# Interface mutations in a minibinder against a Bacteroides lipocalin-like protein

The target was a lipocalin-like domain-containing protein from Bacteroides.

Target sequence: MKRNLVYLLMLVCSVTLFTGCSDDDDDKVNPFGTYAGTLDVVLTTLGDEPIPFQSSESVQLIKGSSDTNFSFLLKNLILNPGADGAMPIGHINIDNIDLVSVKDGEYTFTKKISNLTIAAGDKAGIDKDGWMGPTLGVLYPAGIPVELEGTIKGNKVTVNLKIVLEDMMDIAVKFAGTK

Starting binder sequence: SKEEELREKLNILKTNLERLEKVNKSLRPTKYTKEIEETVKEIKRLADIGKEENLEEAKELIILLYRLVIRAIREQ

Predicted structure:
């Protein structure tokens, strides 16, 4: 007798459908959690050609005050444009984002703030004082402008994030991931 | 106090500057290498004086320093 996979799947489906069926469909509309995927970064300095690079990262969508409000967290952002020129930034945390339902299992969000504060990261191997975040707080005491937008379809998210460091550089981030 | 806050800000700047120095030393020389080194020296000098106007000048130089380092990385 082969593994009773069908029986186990029916049991799991029954529990899921039974406990949440009245308000849920199969795409399980829990948009919050940790998405793993690819971060595509483009650095632009004044008048210069952009520098693209890519890494594997995770982002977190953390439920906020309600089911339609959340925080975005990208921990330990490191700009690594090559040639051992890594520049650790820190934690990108944006609170109070409204989650807009487009249809079943699909959401969008957008947020613009002018006062982002970037905390030092906590990745092993990088000392607390090796993160740019606190330095950026000294350079930009009124905070940093950021634009964030994204789309969630089922277990997939796309995020566009733009961080503007006046007179220094623009950091354009695209994330695509799944949970 | 204001003097303690100023000293703390200057210390944050000086500590992060050490990382940029390490990055610059790890790169092959470029047309920016000398200006990076001189900019680092000037920021350190301003931070050692430790007055409010020196902090503002140091901030402008640090912004320039980041641009120079990014340009040097691109030329590798």
């Amino acid at each position: 007798m082969k593994r009773n996979l069908v029986y186990l799947l029916m049991l799991v489906c029954s529990v899921t459908l039974f406990t949440g069926c009245s308000d849920d469909d199969d795409d399980k509309v829990n948009p919050f959690g940790t998405y793993a995927g690819t971060l595509d970064v483009v650095l632009t300095t004044l008048g210069d050609e952009p520098i693209p690079f890519q890494s594997s990262e995770s982002v977190q969508l953390i439920k906020g005050s309600s089911d339609t409000n959340f925080s975005f967290l990208l921990k330990n952002l490191i700009l690594n444009p090559g040639a051992d020129g890594a520049m650790p930034i820190g934690h990108i945390n944006i609170d109070n984002i409204d989650l807009v339902s487009v249809k079943d299992g699909e959401y969008t969000f957008t947020k613009k703030i002018s006062n982002l504060t970037i905390a030092a990261g906590d990745k092993a191997g990088i000392d607390k004082d090796g993160w740019m975040g606190p330095t950026l707080g000294v350079l930009y005491p009124a905070g940093i402008p950021v634009e964030l937008e994204g789309t969630i379809k089922g277990n997939k998210v796309t995020v566009n994030l733009k961080i503007v460091l006046e007179d220094m550089m623009d950091i354009a981030v695209k994330f695509a991931g799944t949970k | 106090s204001k003097e303690e806050e100023l000293r703390e800000k200057l210390n944050i700047l000086k500590t992060n500057l050490e990382r940029l120095e390490k990055v610059n030393k790890s790169l092959r020389p470029t047309k920016y290498t000398k200006e990076i080194e001189e900019t680092v020296k000037e920021i350190k000098r301003l931070a050692d004086i430790g007055k409010e106007e020196n902090l503002e000048e140091a901030k402008e130089l640090i912004i320039l320093l980041y641009r120079l380092v990014i340009r040097a990385i691109r030329e590798q």

All structures and binding changes below were predicted computationally, and none was measured.

## Trial 1: Phe63 and Lys71

For predicted binding, phenylalanine in place of the binder's Ile63 with lysine in place of its Arg71 was strongly detrimental. Ile63 had nestled against target Leu139, Tyr140, Asp167 and Met168, while Arg71 had formed a salt bridge with target Asp48 and a hydrogen bond to the target's Leu46 backbone. The variant could not be placed reliably, so crowding by the ring and poorer pairing by lysine remained conjectures.

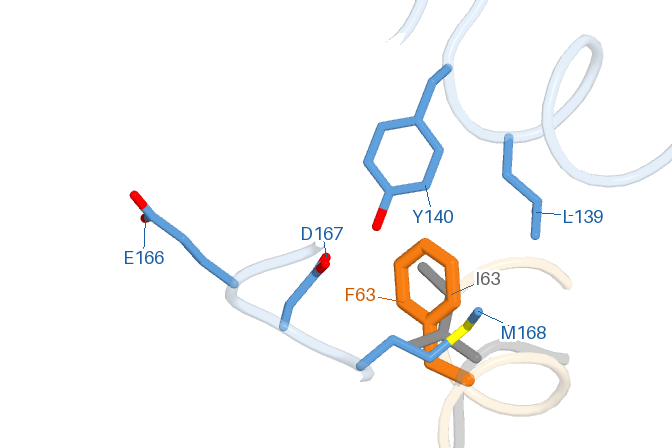
Phenylalanine (orange) in place of binder Ile63 (gray), with target Leu139, Tyr140, Asp167 and Met168 (blue). The close-ups each come from a single predicted structure, whose polar contacts are dashed; the text follows the consensus of the predictions, so the two can differ.

## Trial 2: His16 and Arg62

The variant with histidine in place of Asn16 and arginine in place of Ile62 showed much poorer predicted binding than the starting design. Asn16 had touched target Thr135, and Ile62 target Leu139. No dependable complex emerged. A long, charged arginine may have suited that leucine poorly, though neither mutation was tested alone.

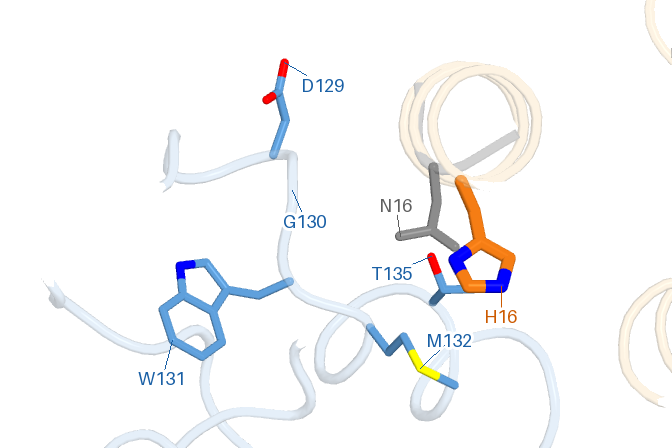
Histidine in place of Asn16, overlaid on the earlier pose, with target Asp129 to Met132 and Thr135.

## Trial 3: Phe9, Gln16 and Pro62

Given phenylalanine in place of Lys9, glutamine in place of Asn16 and proline in place of Ile62, the variant was expected to bind about as well as the starting design. Phe9 kept target Val138 and added Leu139, which binder Pro62 also touched. Gln16 traded target Thr135 for Met132 and backbone hydrogen bonds to Asp129 and Gly130. Binder Ile12 and Leu13 lost packing, perhaps cancelling those gains. The starting design was retained.

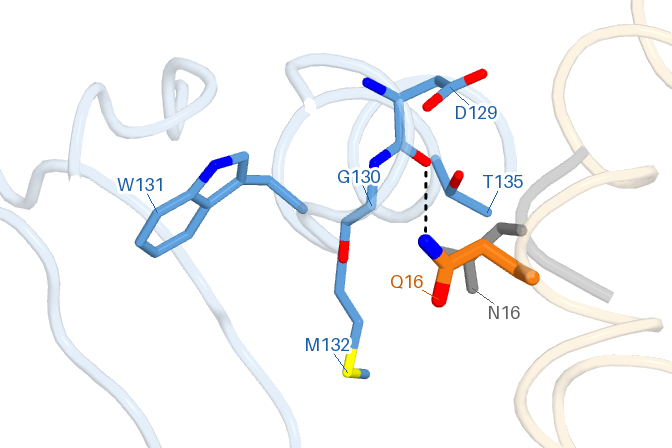
Glutamine in place of Asn16, with target Asp129 to Met132 and Thr135.

## Trial 4: Tyr59 and Pro71

With tyrosine in place of Lys59 and proline in place of Arg71, modelled binding trailed far behind that of the starting design. Tyr59 still lay against target Val138 and Leu139 but lacked lysine's hydrogen bond to the Val138 backbone. Pro71 lost the salt bridge to target Asp48 and the bond to Leu46. Fewer polar interactions, or proline straining the binder's third helix, could explain the drop.

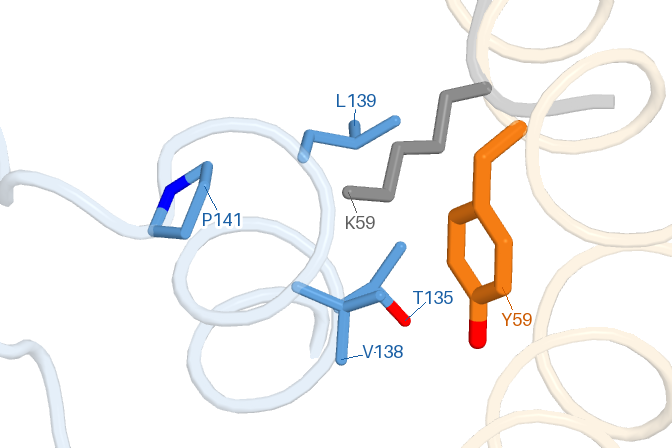
Tyrosine in place of Lys59, with target Thr135, Val138, Leu139 and Pro141.

## Trial 5: Ile15 and Gln20

Isoleucine in place of Thr15 with glutamine in place of Leu20 greatly improved predicted affinity, giving a new best design so far. The contacts did not explain why. In the binder's first helix, position 15 touched target Asp129 before and after, and position 20 had no lasting partner. Binder Arg71 even lost its hydrogen bond to target Leu46, suggesting that bond was dispensable.

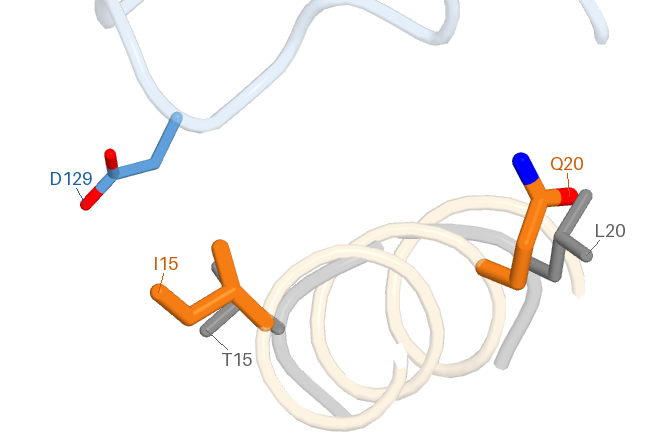
Isoleucine in place of Thr15 and glutamine in place of Leu20, with target Asp129.

## Trial 6: Leu63, Phe66 and Tyr67

Following the introduction of leucine in place of Ile63, phenylalanine in place of Tyr66 and tyrosine in place of Arg67, computed binding was sharply reduced. Leu63 kept target Met168 but lost Leu139 and Asp167. Binder positions 66 and 67 both left target Met168, with Tyr67 turning to target Thr45 and Asp48. Thinner packing around this nonpolar methionine was a plausible cause.

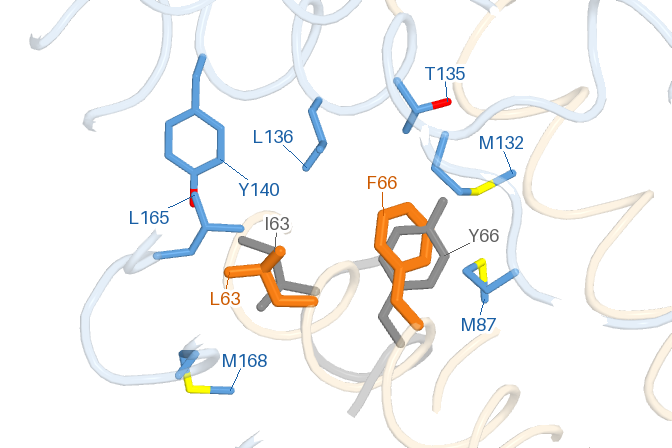
Phenylalanine in place of Tyr66 and leucine in place of Ile63, with target Met87, Met132, Thr135 and Met168.

## Trial 7: Gly13, Ala26 and Ala63

For predicted binding, glycine in place of Leu13, alanine in place of Ser26 and alanine in place of Ile63 were together highly detrimental. Leu13 had met target Val138, Ser26 had hydrogen-bonded to the target's Asp84 backbone, and Ile63 had covered target Leu139, Asp167 and Met168. The variant's placement was uncertain. Shortening all three side chains probably removed useful contact, and glycine may also have loosened the first helix.

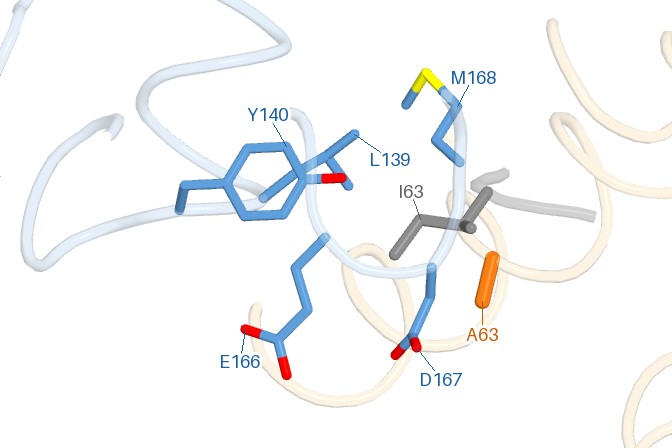
Alanine in place of Ile63, overlaid on the earlier pose, with target Leu139, Tyr140, Asp167 and Met168.

## Trial 8: Asp12, Asp16 and Asp41

The variant with aspartate in place of each of Ile12, Asn16 and Lys41 showed far poorer modelled binding. Asp12 kept target Val138 but lost Pro134 and Thr135. Asp16 rested on target Thr135, while position 41, in the binder's second helix, made no persistent contact. Carboxylates are costly to bury, and the added negative charge may also have repelled this acidic target.

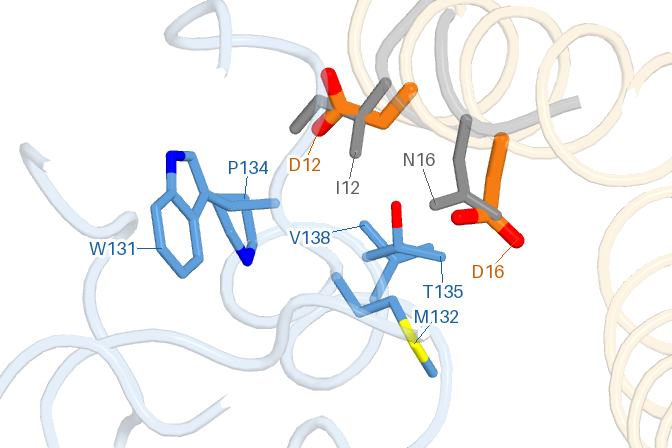
Aspartate in place of Ile12 and Asn16, with target Met132, Pro134, Thr135 and Val138.

## Trial 9: Thr62 and Lys74

Given threonine in place of Ile62 and lysine in place of Arg74, the variant was expected to surpass the best design so far in binding, and both mutations were carried forward. Thr62, branched like isoleucine but smaller, stayed on target Leu139. Lys74 kept target Ile51 but gave up Glu49. Elsewhere, binder Tyr66 reached target Leu139, and binder Asn16 bonded to the target's Asp129 backbone. These gains may have outweighed the approach of binder Glu18 to that like-charged aspartate.

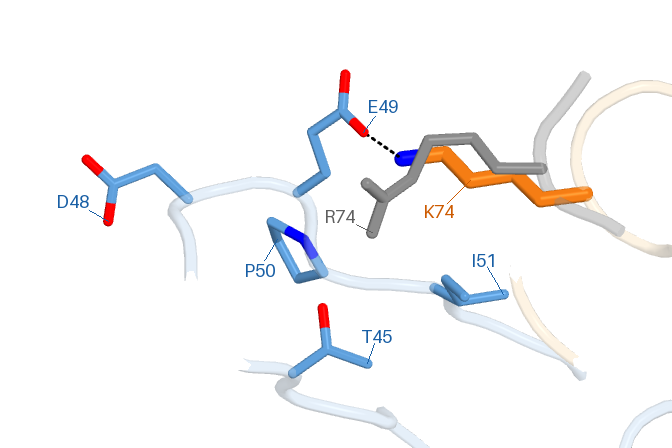
Lysine in place of Arg74, with target Thr45 and Asp48 to Ile51.

## Trial 10: Phe13 and Leu19

With phenylalanine in place of Leu13 and leucine in place of Arg19, predicted binding lagged far behind that of the best design so far. Leu13 had contacted target Val138, and Arg19 target Pro88 and Gly130. No trustworthy arrangement was found for the variant. The ring may have been too bulky, or leucine a poor match for the polar surface near target Gly130.

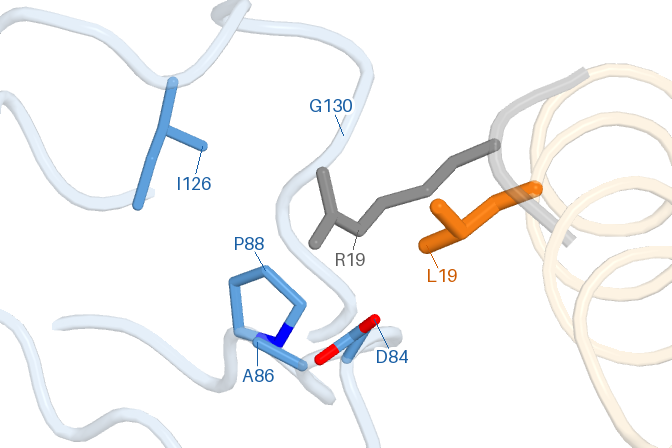
Leucine in place of Arg19, with target Asp84, Pro88, Ile126 and Gly130.

## Trial 11: Val13, Thr15 and Ala17

Valine in place of Leu13, threonine in place of Ile15 and alanine in place of Leu17 improved predicted affinity, and this became the best design so far. Val13 only grazed target Val138, Thr15 stayed on target Asp129, and position 17 still had no regular partner. The benefit may have been indirect: binder Arg19 gained a salt bridge with target Asp127, and binder Glu18 no longer sat near target Asp129. Restoring threonine also suggested that isoleucine at position 15 was not essential.

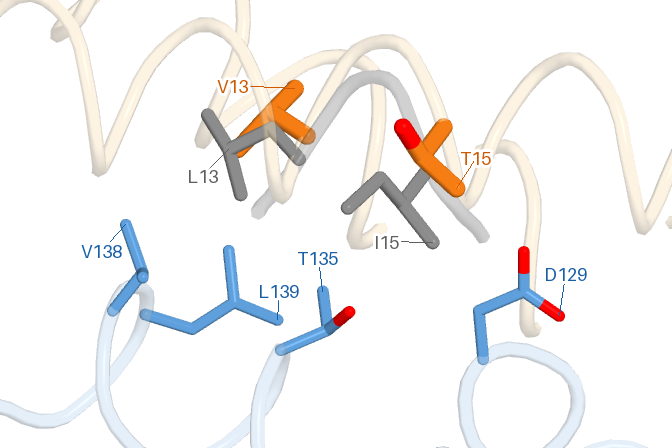
Valine in place of Leu13 and threonine in place of Ile15, with target Asp129, Thr135, Val138 and Leu139.

## Trial 12: Phe55 and Val70

Following the introduction of phenylalanine in place of Leu55 and valine in place of Ile70, computed binding was essentially unaltered, and neither was kept. The shorter Val70 held target Leu43, Pro81 and Met87 but no longer reached Leu79 or Met169. Phe55 leaned on target Val138, which leucine had only brushed, so one hydrophobic contact may have compensated for others.

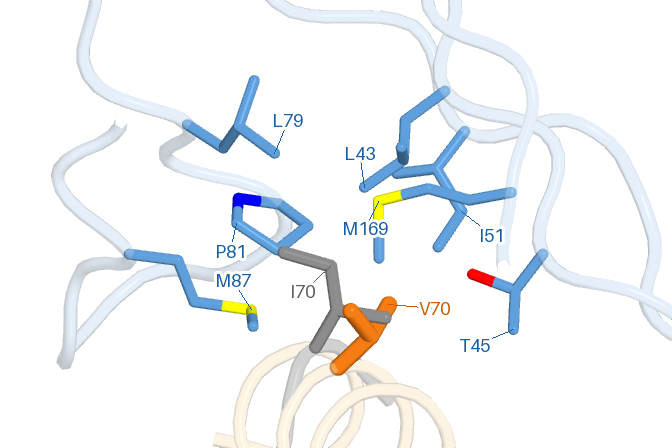
Valine in place of Ile70, with target Leu43, Leu79, Pro81, Met87 and Met169.

## Trial 13: Tyr67 and Ile74

For modelled binding, tyrosine in place of Arg67 with isoleucine in place of Lys74 was severely detrimental. Arg67 had lain against target Met168 and hydrogen-bonded to the Asp167 backbone. Tyr67 bonded instead to target Thr45 and Asp48, while Ile74 touched target Phe53 as well as Ile51. The binder shifted, and its Ile12, Lys59 and Ile63 each lost a partner. As in trial 6, tyrosine's new contacts seemed a poor exchange, although that mutation was never isolated.

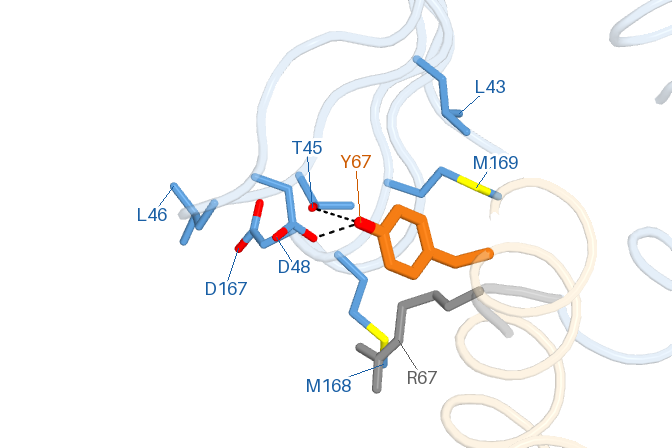
Tyrosine in place of Arg67, with target Thr45, Asp48, Asp167 and Met168.

## Trial 14: Tyr19, Ile59 and Arg74

The variant with tyrosine in place of Arg19, isoleucine in place of Lys59 and arginine in place of Lys74 showed roughly unchanged predicted binding and was not adopted. Tyr19 covered target Asp127, Asp129 and Gly130 without arginine's salt bridges. Ile59 stayed against target Val138 and Leu139 without lysine's hydrogen bond, and Arg74 remained on target Ile51. The lost polar interactions appeared replaceable, perhaps offset by new contacts from binder Ile12, Val13 and Asn16.

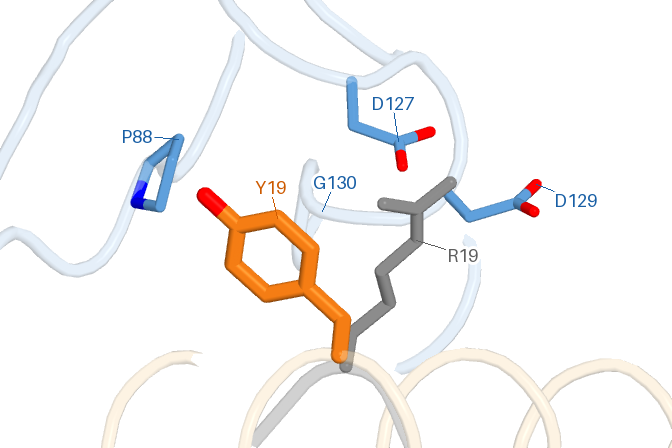
Tyrosine in place of Arg19, with target Pro88, Asp127, Asp129 and Gly130.

## Trial 15: Phe62, Tyr73 and Asn76

Given phenylalanine in place of Thr62, tyrosine in place of Ile73 and asparagine in place of Gln76, binding was expected to fall far short of the best design so far. Phe62 added target Thr135 and Tyr73 added target Met87, while Asn76 let go of target Asp84. Binder Ile63, Arg67 and Ile70 all lost interactions, suggesting that the larger rings disturbed the seating of the third helix.

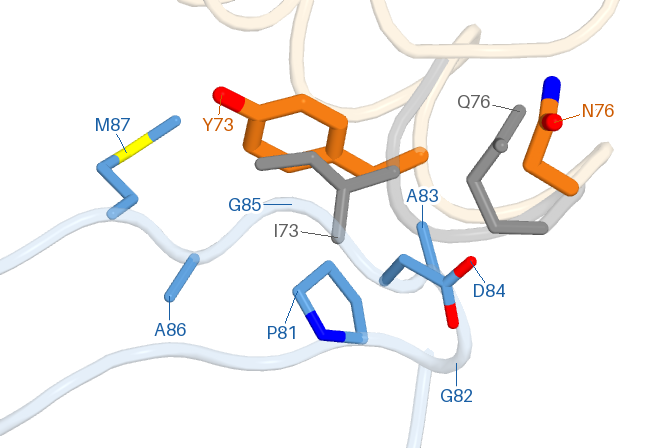
Tyrosine in place of Ile73 and asparagine in place of Gln76, with target Pro81 to Met87.

## The final design and what the predictions favored

The best design overall came from trial 11 and was predicted to bind far better than the start. It carried valine in place of Leu13, alanine in place of Leu17, glutamine in place of Leu20, threonine in place of Ile62 and lysine in place of Arg74.

Final binder sequence: SKEEELREKLNIVKTNAERQEKVNKSLRPTKYTKEIEETVKEIKRLADIGKEENLEEAKELTILLYRLVIRAIKEQ

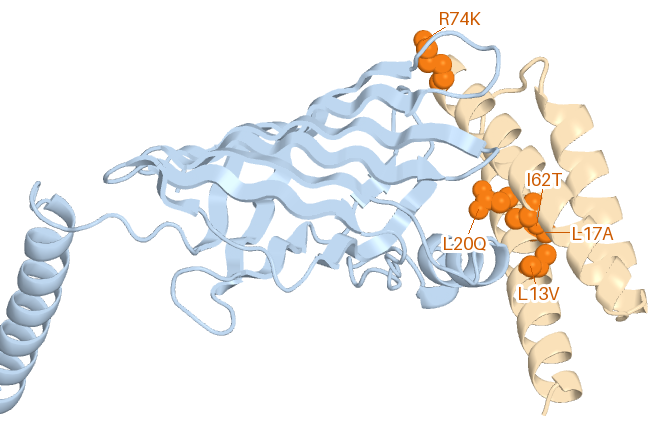
The final complex, with the target pale blue, the binder pale orange and side chains differing from the start as orange spheres.

Because mutations came in groups, the preferences at single positions were inferences. The predictions favored a largely nonpolar face on the binder's third helix: Ile63 against target Leu139 and Met168, aromatic Tyr66 among target Met87, Met132 and Met168, and a branched aliphatic residue at 70 against target Leu43, Pro81 and Met87. Around this face they favored compact Thr62, Arg67 bonding to the target's Asp167 backbone, Arg71 pairing with target Asp48, and lysine or arginine at 74.

On the first helix, they favored hydrophobic Ile12 against target Thr135 and Val138, a modest aliphatic residue at 13, and arginine or tyrosine at 19 beside target Asp127 and Asp129. Gln20 accompanied a large gain that contacts did not explain.

The predictions argued against combinations that added acidic residues to the first helix's binding face, replaced Ile63, or put bulky side chains at 62, tyrosine at 67 or proline at 71. Extra contacts were generally a poor trade when they came at the expense of the third helix's fit around target Leu139 and Met168.